# Nanobody mutations against a HicB-like antitoxin domain

The target is the HicB-like antitoxin of toxin-antitoxin system domain-containing protein from Rhodospirillales bacterium RIFCSPLOWO2_12_FULL_67_15.

Target sequence: MHFYSFEVVIEKEAEDEGYFAWSPNLPGCVSQGGTIEEAKRRMREAVTQHLTTLRERGEAIPRNERRVHVEELTVGLR

Starting nanobody (VHH), numbered sequentially along the chain: QVQLVESGGGLVQAGGSLRLSCAVSGRTISDFRMGWFRQAPGKEREFVAGIFVRRGLTYVADSAKGRFTISRDNAKNSVYLQMDSLKPEDTALYYCAAGRLKAYSNLLYDDMYDYWGQGTQVTVSS

The two are predicted to dock like this:
Amino acid sequence: MHFYSFEVVIEKEAEDEGYFAWSPNLPGCVSQGGTIEEAKRRMREAVTQHLTTLRERGEAIPRNERRVHVEELTVGLR
Amino acid sequence: QVQLVESGGGLVQAGGSLRLSCAVSGRTISDFRMGWFRQAPGKEREFVAGIFVRRGLTYVADSAKGRFTISRDNAKNSVYLQMDSLKPEDTALYYCAAGRLKAYSNLLYDDMYDYWGQGTQVTVSS
């Protein structure tokens, strides 16, 4: 069994009704969900389907060995 | 009913530029993912560039990266492919395609698109 890791960004703009998921290192795959958890689950499905298609076509699966930590930092100013 | 009409193709010398347009009728483009594909004689149709219209998130194939730019104009209900630094290898019939957003979507594969234009020919001479 081979494991593949991809970075996923999950975002919601103020005017959107739900969350949008995309990947900086797996172009073209996206998902949508009403919650972060739903968007994540659907993104896993999208990525799995995409990687399966790449394997069926004999195309290389991109590898991402980078570890990323992203955090929201809130600061106050007087 | 949704219809896509490409325009802007033609003959251009290598190093030149063209701008393709895809006008959409029947539905607003903001609901779509849209893409440009091309097919050269004797080859399979291949992805060139795509856009998730509502978010403005774009992807360009490696063969066109740095040379082609996909954009949208919501007021004209159109998407564009700006092609710069054209090479003879870019000679092909260029198709515009649109697909509705689903629970998940991919820009890269032609079986993920519901609507297709008739194509516009781009010919790049040496």
């Amino acid at each position: 069994m081979h494991f593949y890791s991809f970075e996923v960004v999950i975002e919601k703009e103020a005017e959107d009704e739900g969350y949008f998921a995309w990947s900086p290192n797996l172009p073209g795959c996206v998902s949508q969900g009403g919650t972060i958890e739903e968007a994540k689950r659907r993104m896993r499905e999208a990525v799995t389907q995409h990687l399966t298609t790449l394997r069926e076509r004999g195309e290389a699966i991109p590898r991402n060995e980078r570890r990323v930590h992203v955090e929201e930092l809130t600061v106050g100013l007087r | 009913q949704v219809q896509l009409v490409e325009s802007g193709g033609g003959l251009v010398q290598a190093g030149g530029s063209l701008r393709l347009s895809c006008a959409v009728s029947g539905r607003t483009i903001s609901d779509f993912r849209m893409g440009w594909f091309r097919q050269a004689p004797g080859k399979e149709r291949e992805f060139v560039a795509g856009i998730f219209v509502r978010r403005g998130l774009t992807y360009v194939a490696d063969s066109a990266k740095g040379r082609f730019t996909i954009s949208r104009d919501n007021a004209k209900n159109s998407v564009y492919l700006q092609m710069d630094s054209l090479k003879p290898e870019d000679t092909a019939l260029y198709y515009c395609a649109a697909g509705r957003l689903k629970a998940y979507s991919n820009l890269l594969y032609d079986d993920m698109y519901d609507y297709w234009g008739q194509g516009t020919q781009v010919t790049v001479s040496s």

All structures and binding effects described here are computed rather than measured.

## Design 1

What's the likely effect of A103N on the starting nanobody?

Likely no real change in binding. In the binder's CDR3, A103 forms a backbone-to-backbone hydrogen bond with target Q32 and rests against target R42. Asparagine could make the same backbone bond, but the mutant cannot be placed reliably, so its contacts are unknown. The starting sequence remains the template, meaning the best design so far and the one that receives the next mutations.

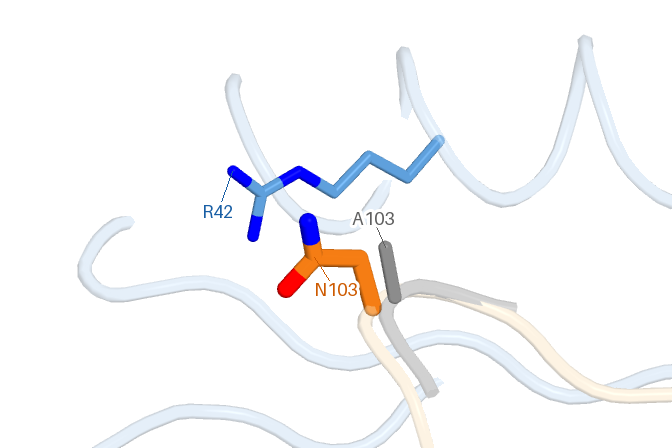
A103N beside target R42, with the old side chain in gray, the new one in orange and target residues in blue. The close-ups each come from a single predicted structure, whose polar contacts are dashed; only those that persist from model to model count as bonds in the text.

## Design 2

Should Y104R be avoided?

No, here it is predicted to boost binding. The CDR3 tyrosine lies against target S31, E45, A46 and Q49 and hydrogen-bonds to Q49, whereas arginine touches only E45. Elsewhere, binder D62 meets target E59, and binder L57 loses target F20. A positive charge beside the acidic E45 may make up for the smaller footprint. Y104R enters the template.

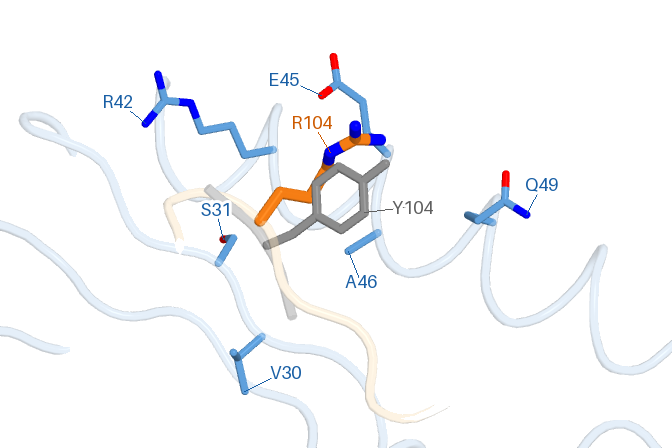
Y104R among target S31, R42, E45, A46 and Q49.

## Design 3

Classify the effect of R55S with Y109H on binding as increased, decreased, or unchanged.

Decreased, and sharply, in the prediction. In the template, R55 of CDR2 forms salt bridges with target E11, E13 and D16 and leans on target F20, while Y109 of CDR3 touches and hydrogen-bonds to target Q49. Serine has neither arginine's charge nor its reach, a plausible cost. However, the mutant's pose is uncertain, and histidine may share the blame. Neither mutation is kept.

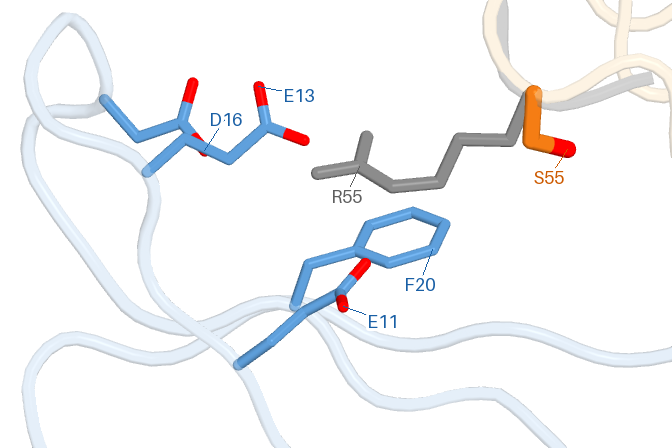
R55S laid onto the template's pose, near target E11, E13, D16 and F20.

## Design 4

Does R54W with T58N strengthen how the binder holds onto the target?

No, predicted binding gets much weaker. Both positions are in CDR2, where R54 makes a salt bridge with target D16 and T58 only grazes target P27. Tryptophan puts a bulky, uncharged ring by an acidic loop, which may suit it poorly. No dependable pose emerges to tell the two effects apart, and the template stands.

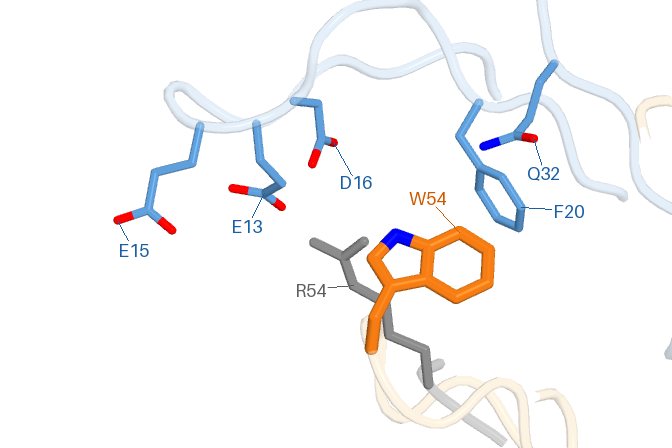
R54W near target E13, E15, D16, F20 and Q32.

## Design 5

State whether L57F with Y109F is favourable or unfavourable for binding.

Strongly unfavourable, as computed. Binder L57, in CDR2, sits against target W22, and binder Y109 hydrogen-bonds to target Q49. Phenylalanine is bulkier than the leucine and lacks the tyrosine's hydroxyl, so crowding or a lost polar contact could be responsible. The mutant's placement is too uncertain to decide, and both mutations are dropped.

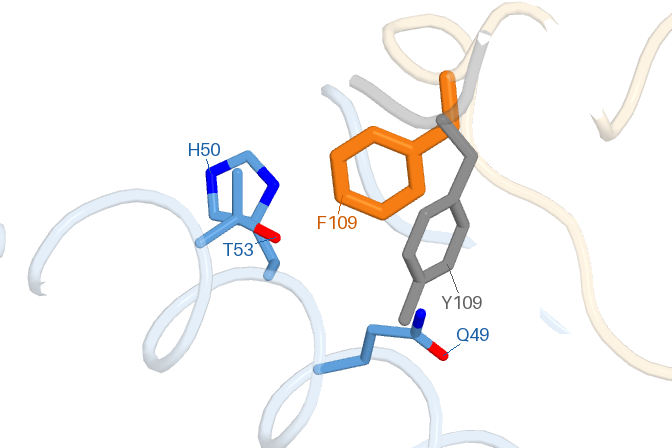
Y109F beside target Q49, H50 and T53.

## Design 6

Does S105V with N106H sacrifice binding strength?

Yes, predicted strength is sacrificed. In CDR3, S105 pairs its backbone with that of target V30, and N106 touches and hydrogen-bonds to target H50. Both replacements are larger and might fit poorly where the loop runs close to the target, though there is no trustworthy pose to confirm this. The template is unchanged.

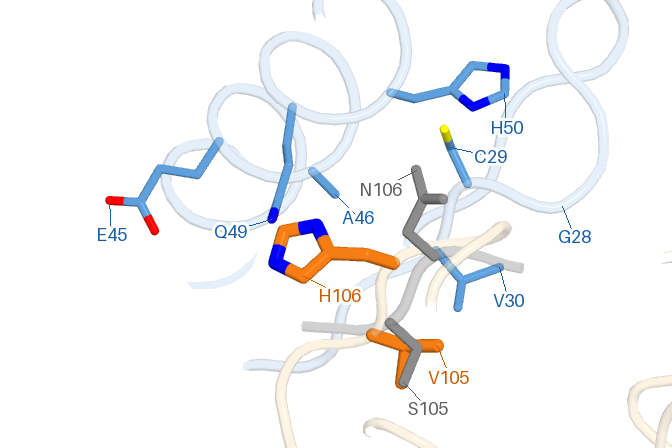
S105V and N106H near target V30, A46, Q49 and H50.

## Design 7

What's the likely effect of K102H with L108H?

Likely a large loss in binding. Within CDR3, K102 has a hydrogen bond to target Q32 that involves backbone, and L108 nestles against H50, T53 and L54 on a target helix. A polar histidine ring may be a poor substitute for leucine on that partly hydrophobic surface. The new contacts are unresolved and neither mutation is tested alone. Both are discarded.

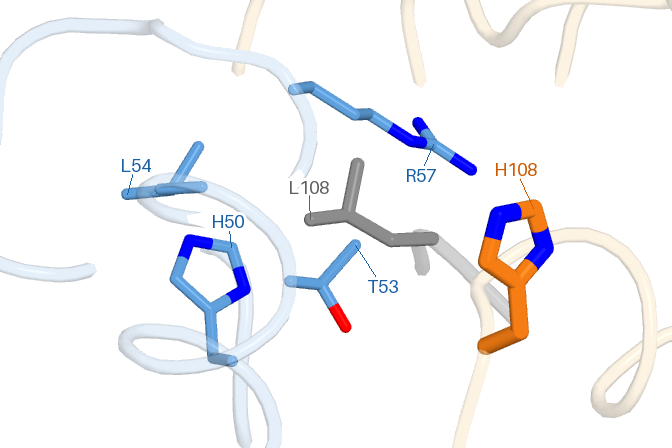
L108H laid onto the template's pose, by target H50, T53, L54 and R57.

## Design 8

Should N106V with Y109D be avoided?

No, the pair is predicted to boost binding. Binder position 106 gives up its hydrogen bond to target H50, but valine lies against A46, Q49 and H50, covering more of the helix. Binder D109 keeps a hydrogen bond to target Q49 without the tyrosine's packing. Binder L57 also regains target F20, while binder Y59 loses target L54. A compact nonpolar group at 106 may suit the helix, though the credit belongs to the pair. Both join R104 in the template.

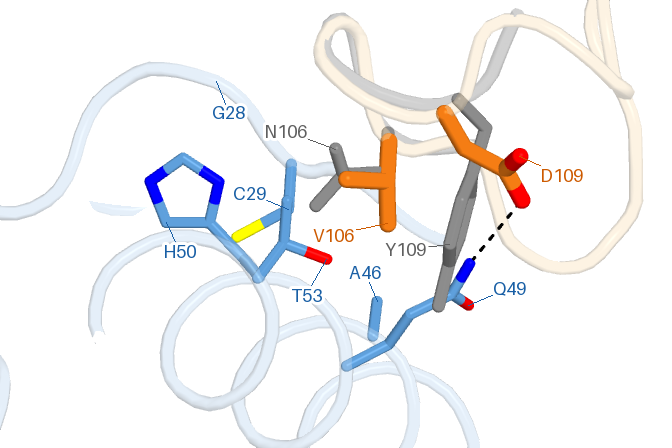
N106V and Y109D along target A46, Q49, H50 and T53.

## Design 9

Classify the effect of R55I on binding as increased, decreased, or unchanged.

Decreased by a wide margin, according to the prediction. Binder R55 bridges to target E11 and D16 and touches F20. Isoleucine reaches F20 and W22 but cannot form salt bridges. Two neighbouring contacts also vanish: binder L57 with target F20, and binder Y59 with target G28. On this template, the extra hydrophobic contact apparently fails to repay those losses. R55 stays.

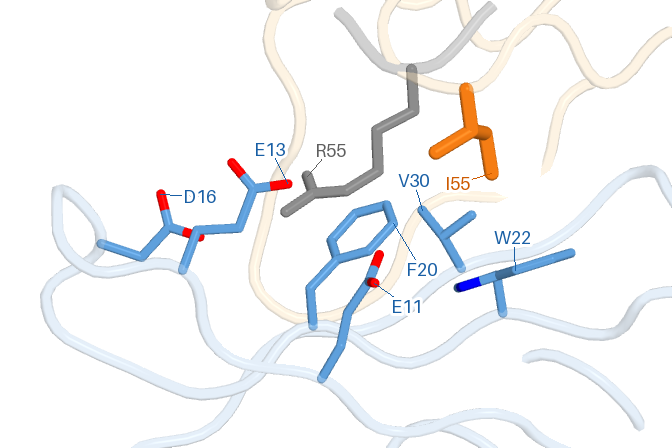
R55I near target E11, D16, F20 and W22.

## Design 10

Does R55A strengthen how the binder holds onto the target?

No, modelled binding gets far weaker. Alanine still touches target F20, but the salt bridges to E11 and D16 are gone, as is the hydrogen bond between binder K102 and target Q32. Two uncharged replacements have now kept F20 and still fared badly, suggesting that this template relies on arginine's charge. The mutation is not retained.

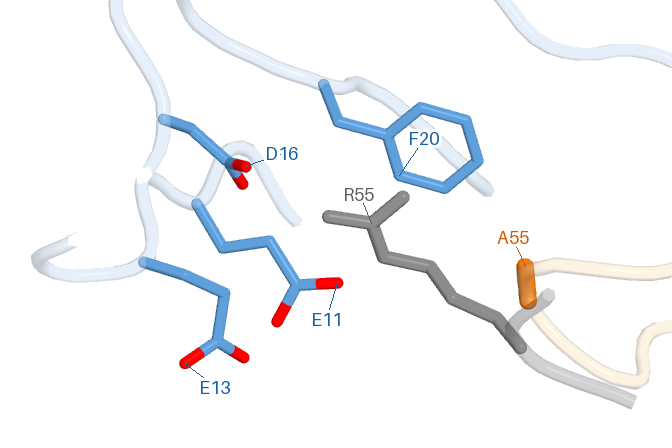
R55A near target E11, E13, D16 and F20.

## Design 11

State whether R104Y is favourable or unfavourable for binding.

Favourable, as predicted on this template. Binder R104 touches target E45 and forms a salt bridge with it. Tyrosine trades that bridge for broad contact with S31, R42, E45 and A46, plus a hydrogen bond to Q49.

This undoes the mutation of design 2, yet each step improves on its own template. N106V and Y109D arrived in between, so the preference at 104 may depend on the rest of the loop. The template now has Y104, V106 and D109.

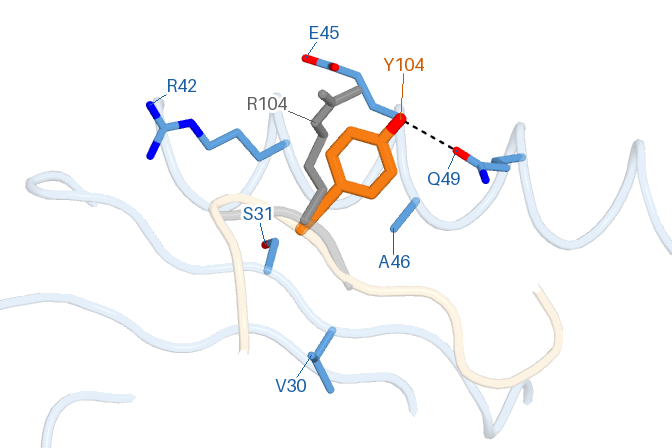
R104Y among target S31, R42, E45, A46 and Q49.

## Design 12

Does R33A with A103N sacrifice binding strength?

No, predicted strength improves. Binder position 33, in CDR1, has no lasting contact with the target as either arginine or alanine. Binder N103 keeps the alanine's backbone bond to target Q32 and its contact with R42. The contacts therefore do not explain the gain. A103N was neutral in design 1, but that was a different template, so R33A cannot take sole credit. Both are carried forward.

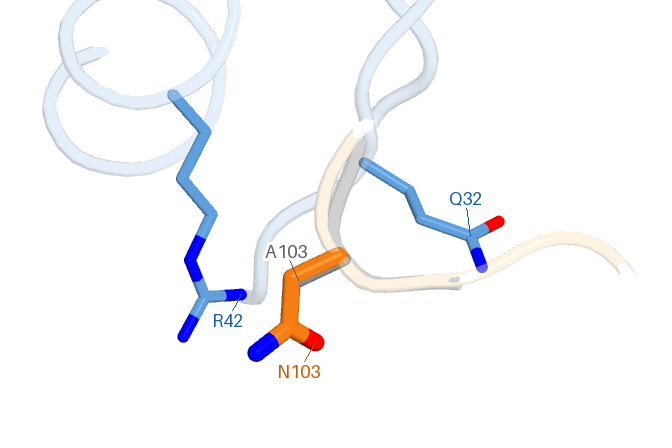
A103N beside target Q32 and R42.

## Design 13

What's the likely effect of R55F with L101D?

Likely a steep loss in binding. Phenylalanine cannot reproduce the salt bridges from binder R55 to target E11 and D16. In CDR3, L101 just brushes target F20, V30 and Q32, and aspartate would bring a negative charge to that largely nonpolar patch. Either change could be costly, and the mutant has no reliable pose. The template stays as it is.

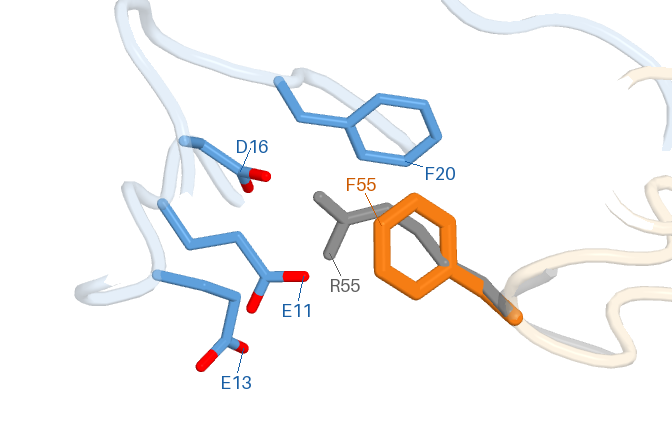
R55F laid onto the template's pose, near target E11, E13, D16 and F20.

## Design 14

Should F52M with L57V be avoided?

Yes, predicted binding drops. In CDR2, the ring of F52 covers target G28, C29 and V30, while methionine reaches only V30. Binder L57 touches both target F20 and W22, while the shorter valine keeps only W22. Thinner hydrophobic packing is the likely cause, although the share of each mutation is unknown. F52 and L57 remain.

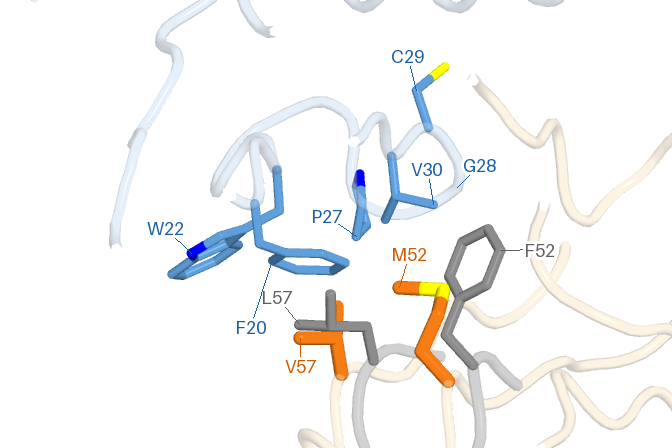
F52M and L57V against target F20, W22, G28, C29 and V30.

## Design 15

Classify the effect of R55I with Y104V on binding as increased, decreased, or unchanged.

Essentially unchanged in the prediction. Binder I55 again exchanges the salt bridges to target E11 and D16 for contact with F20 and W22. Binder V104 keeps target R42, E45 and A46 but misses S31 and Q49. Nearby, binder L57 gains target P27 and binder Y59 loses target G28.

The contacts do not explain why R55I is tolerated here after its large cost in design 9. Both the template and the accompanying mutation differ, so the need for arginine seems to depend on context. Neither mutation is adopted.

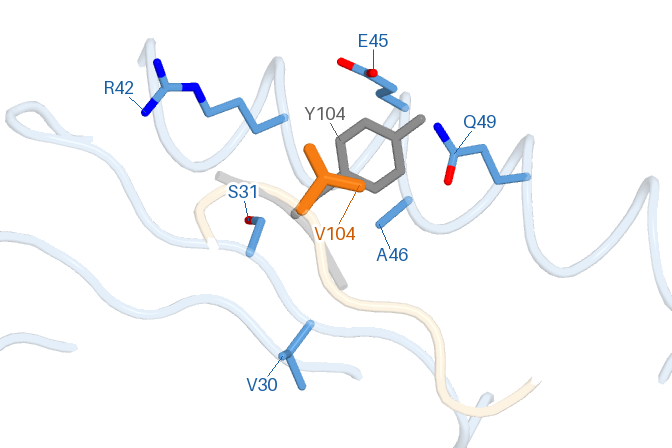
Y104V among target S31, R42, E45, A46 and Q49.

## Design 16

Does R100E with N103S strengthen how the binder holds onto the target?

No, computed binding stays roughly where it was. Position 100 in CDR3 makes no persistent target contact with either charge. Binder S103 preserves the backbone bond to target Q32 and the contact with R42, just as alanine and asparagine do. That fits a position that works mainly through its main chain. The template keeps R100 and N103.

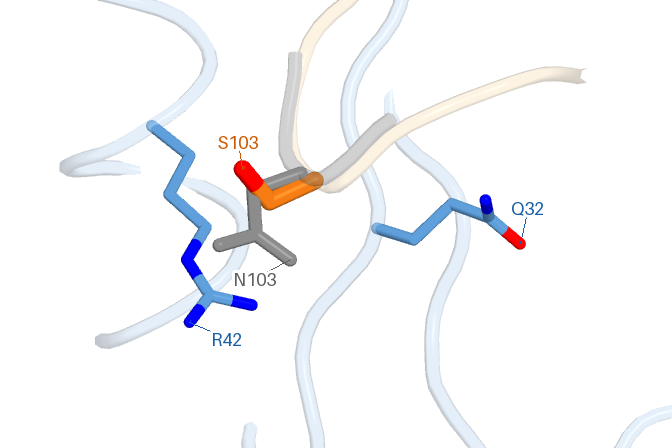
N103S beside target Q32 and R42.

## Design 17

State whether R54H with N103S is favourable or unfavourable for binding.

Neither; it looks neutral in the prediction. Binder S103 again retains its contacts with target Q32 and R42. Binder H54 loses the salt bridge to target D16 and finds no stable partner. That bridge thus seems dispensable here, which hints that design 4 suffered from tryptophan's bulk or from T58N rather than from lost charge alone. The template does not change.

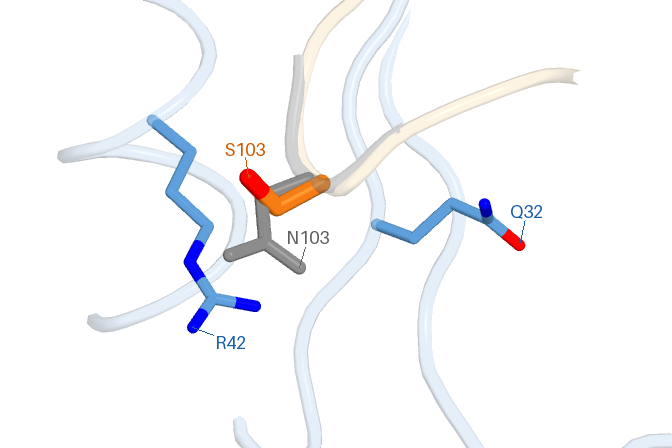
N103S with target Q32 and R42.

## Design 18

Does S105K sacrifice binding strength?

Yes, modelled strength falls. Lysine keeps the backbone bond to target V30 but adds no contact of its own, and the adjacent binder Y104 loses touch with target R42. A long side chain may unsettle this closely fitted stretch of CDR3. Serine is retained.

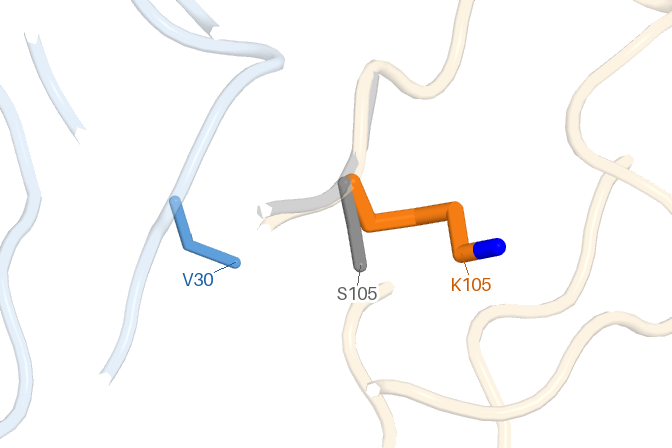
S105K next to target V30.

## Design 19

What's the likely effect of L57I with S105E?

Likely a loss in binding. Binder I57 keeps target F20 and W22 and adds P27, while binder E105 keeps the backbone bond to target V30, so the contacts offer no clear reason. Valine, lysine and glutamate at 105 all appear in designs predicted to be weaker, pointing to size more than any one charge. Only lysine was tested alone, however, and L57I may contribute. Neither mutation is kept.

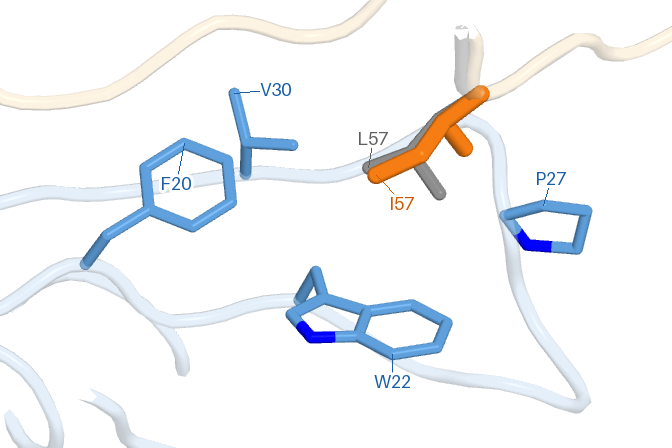
L57I near target F20, W22, P27 and V30.

## What this target wants from a binder

The best design overall is design 12, which carries R33A, A103N, N106V and Y109D. It has a confidently modelled interface and is predicted to bind far better than the starting nanobody.

Final sequence: QVQLVESGGGLVQAGGSLRLSCAVSGRTISDFAMGWFRQAPGKEREFVAGIFVRRGLTYVADSAKGRFTISRDNAKNSVYLQMDSLKPEDTALYYCAAGRLKNYSVLLDDDMYDYWGQGTQVTVSS

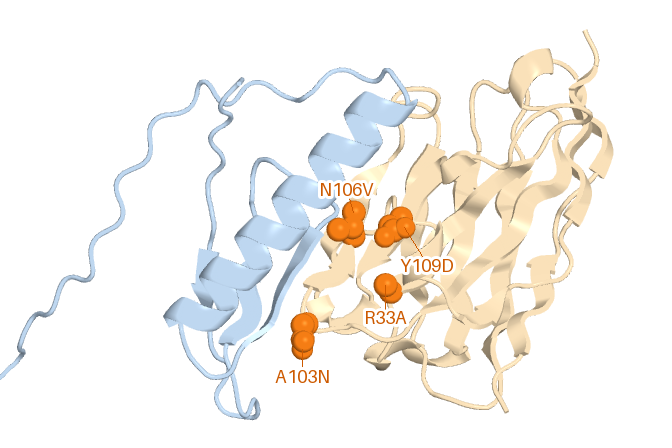
The whole final complex, with the target in pale blue, the binder in pale orange and the side chains that differ from the start as orange spheres.

The predictions favor a CDR3 that pairs its backbone with the target, joining binder 103, 105 and 107 to target Q32, V30 and G28 respectively. Position 103 accepts alanine, asparagine or serine, while 105 does best as the small serine.

Against the target helix, they favor tyrosine at binder 104 in the final loop, compact valine at 106 and leucine at 108. V106 arrived together with D109, which has no clear target contact in the final model.

In CDR2, they favor hydrophobic cover, with binder F52 over target G28 to V30 and binder L57 on target F20 and W22. Arginine is the safest choice at binder 55, facing target E11 and D16, although one design tolerates isoleucine. The salt bridge from binder R54 appears less important.

The predictions argue against uncharged residues at 55 in most settings, larger side chains at 105 and reduced packing at 52 and 57. Tryptophan at 54, phenylalanine at 57, aspartate at 101 and histidine at 108 are also suspect, though each was tried only alongside another mutation. As position 104 shows, a preference found on one template needs checking again once its neighbours change.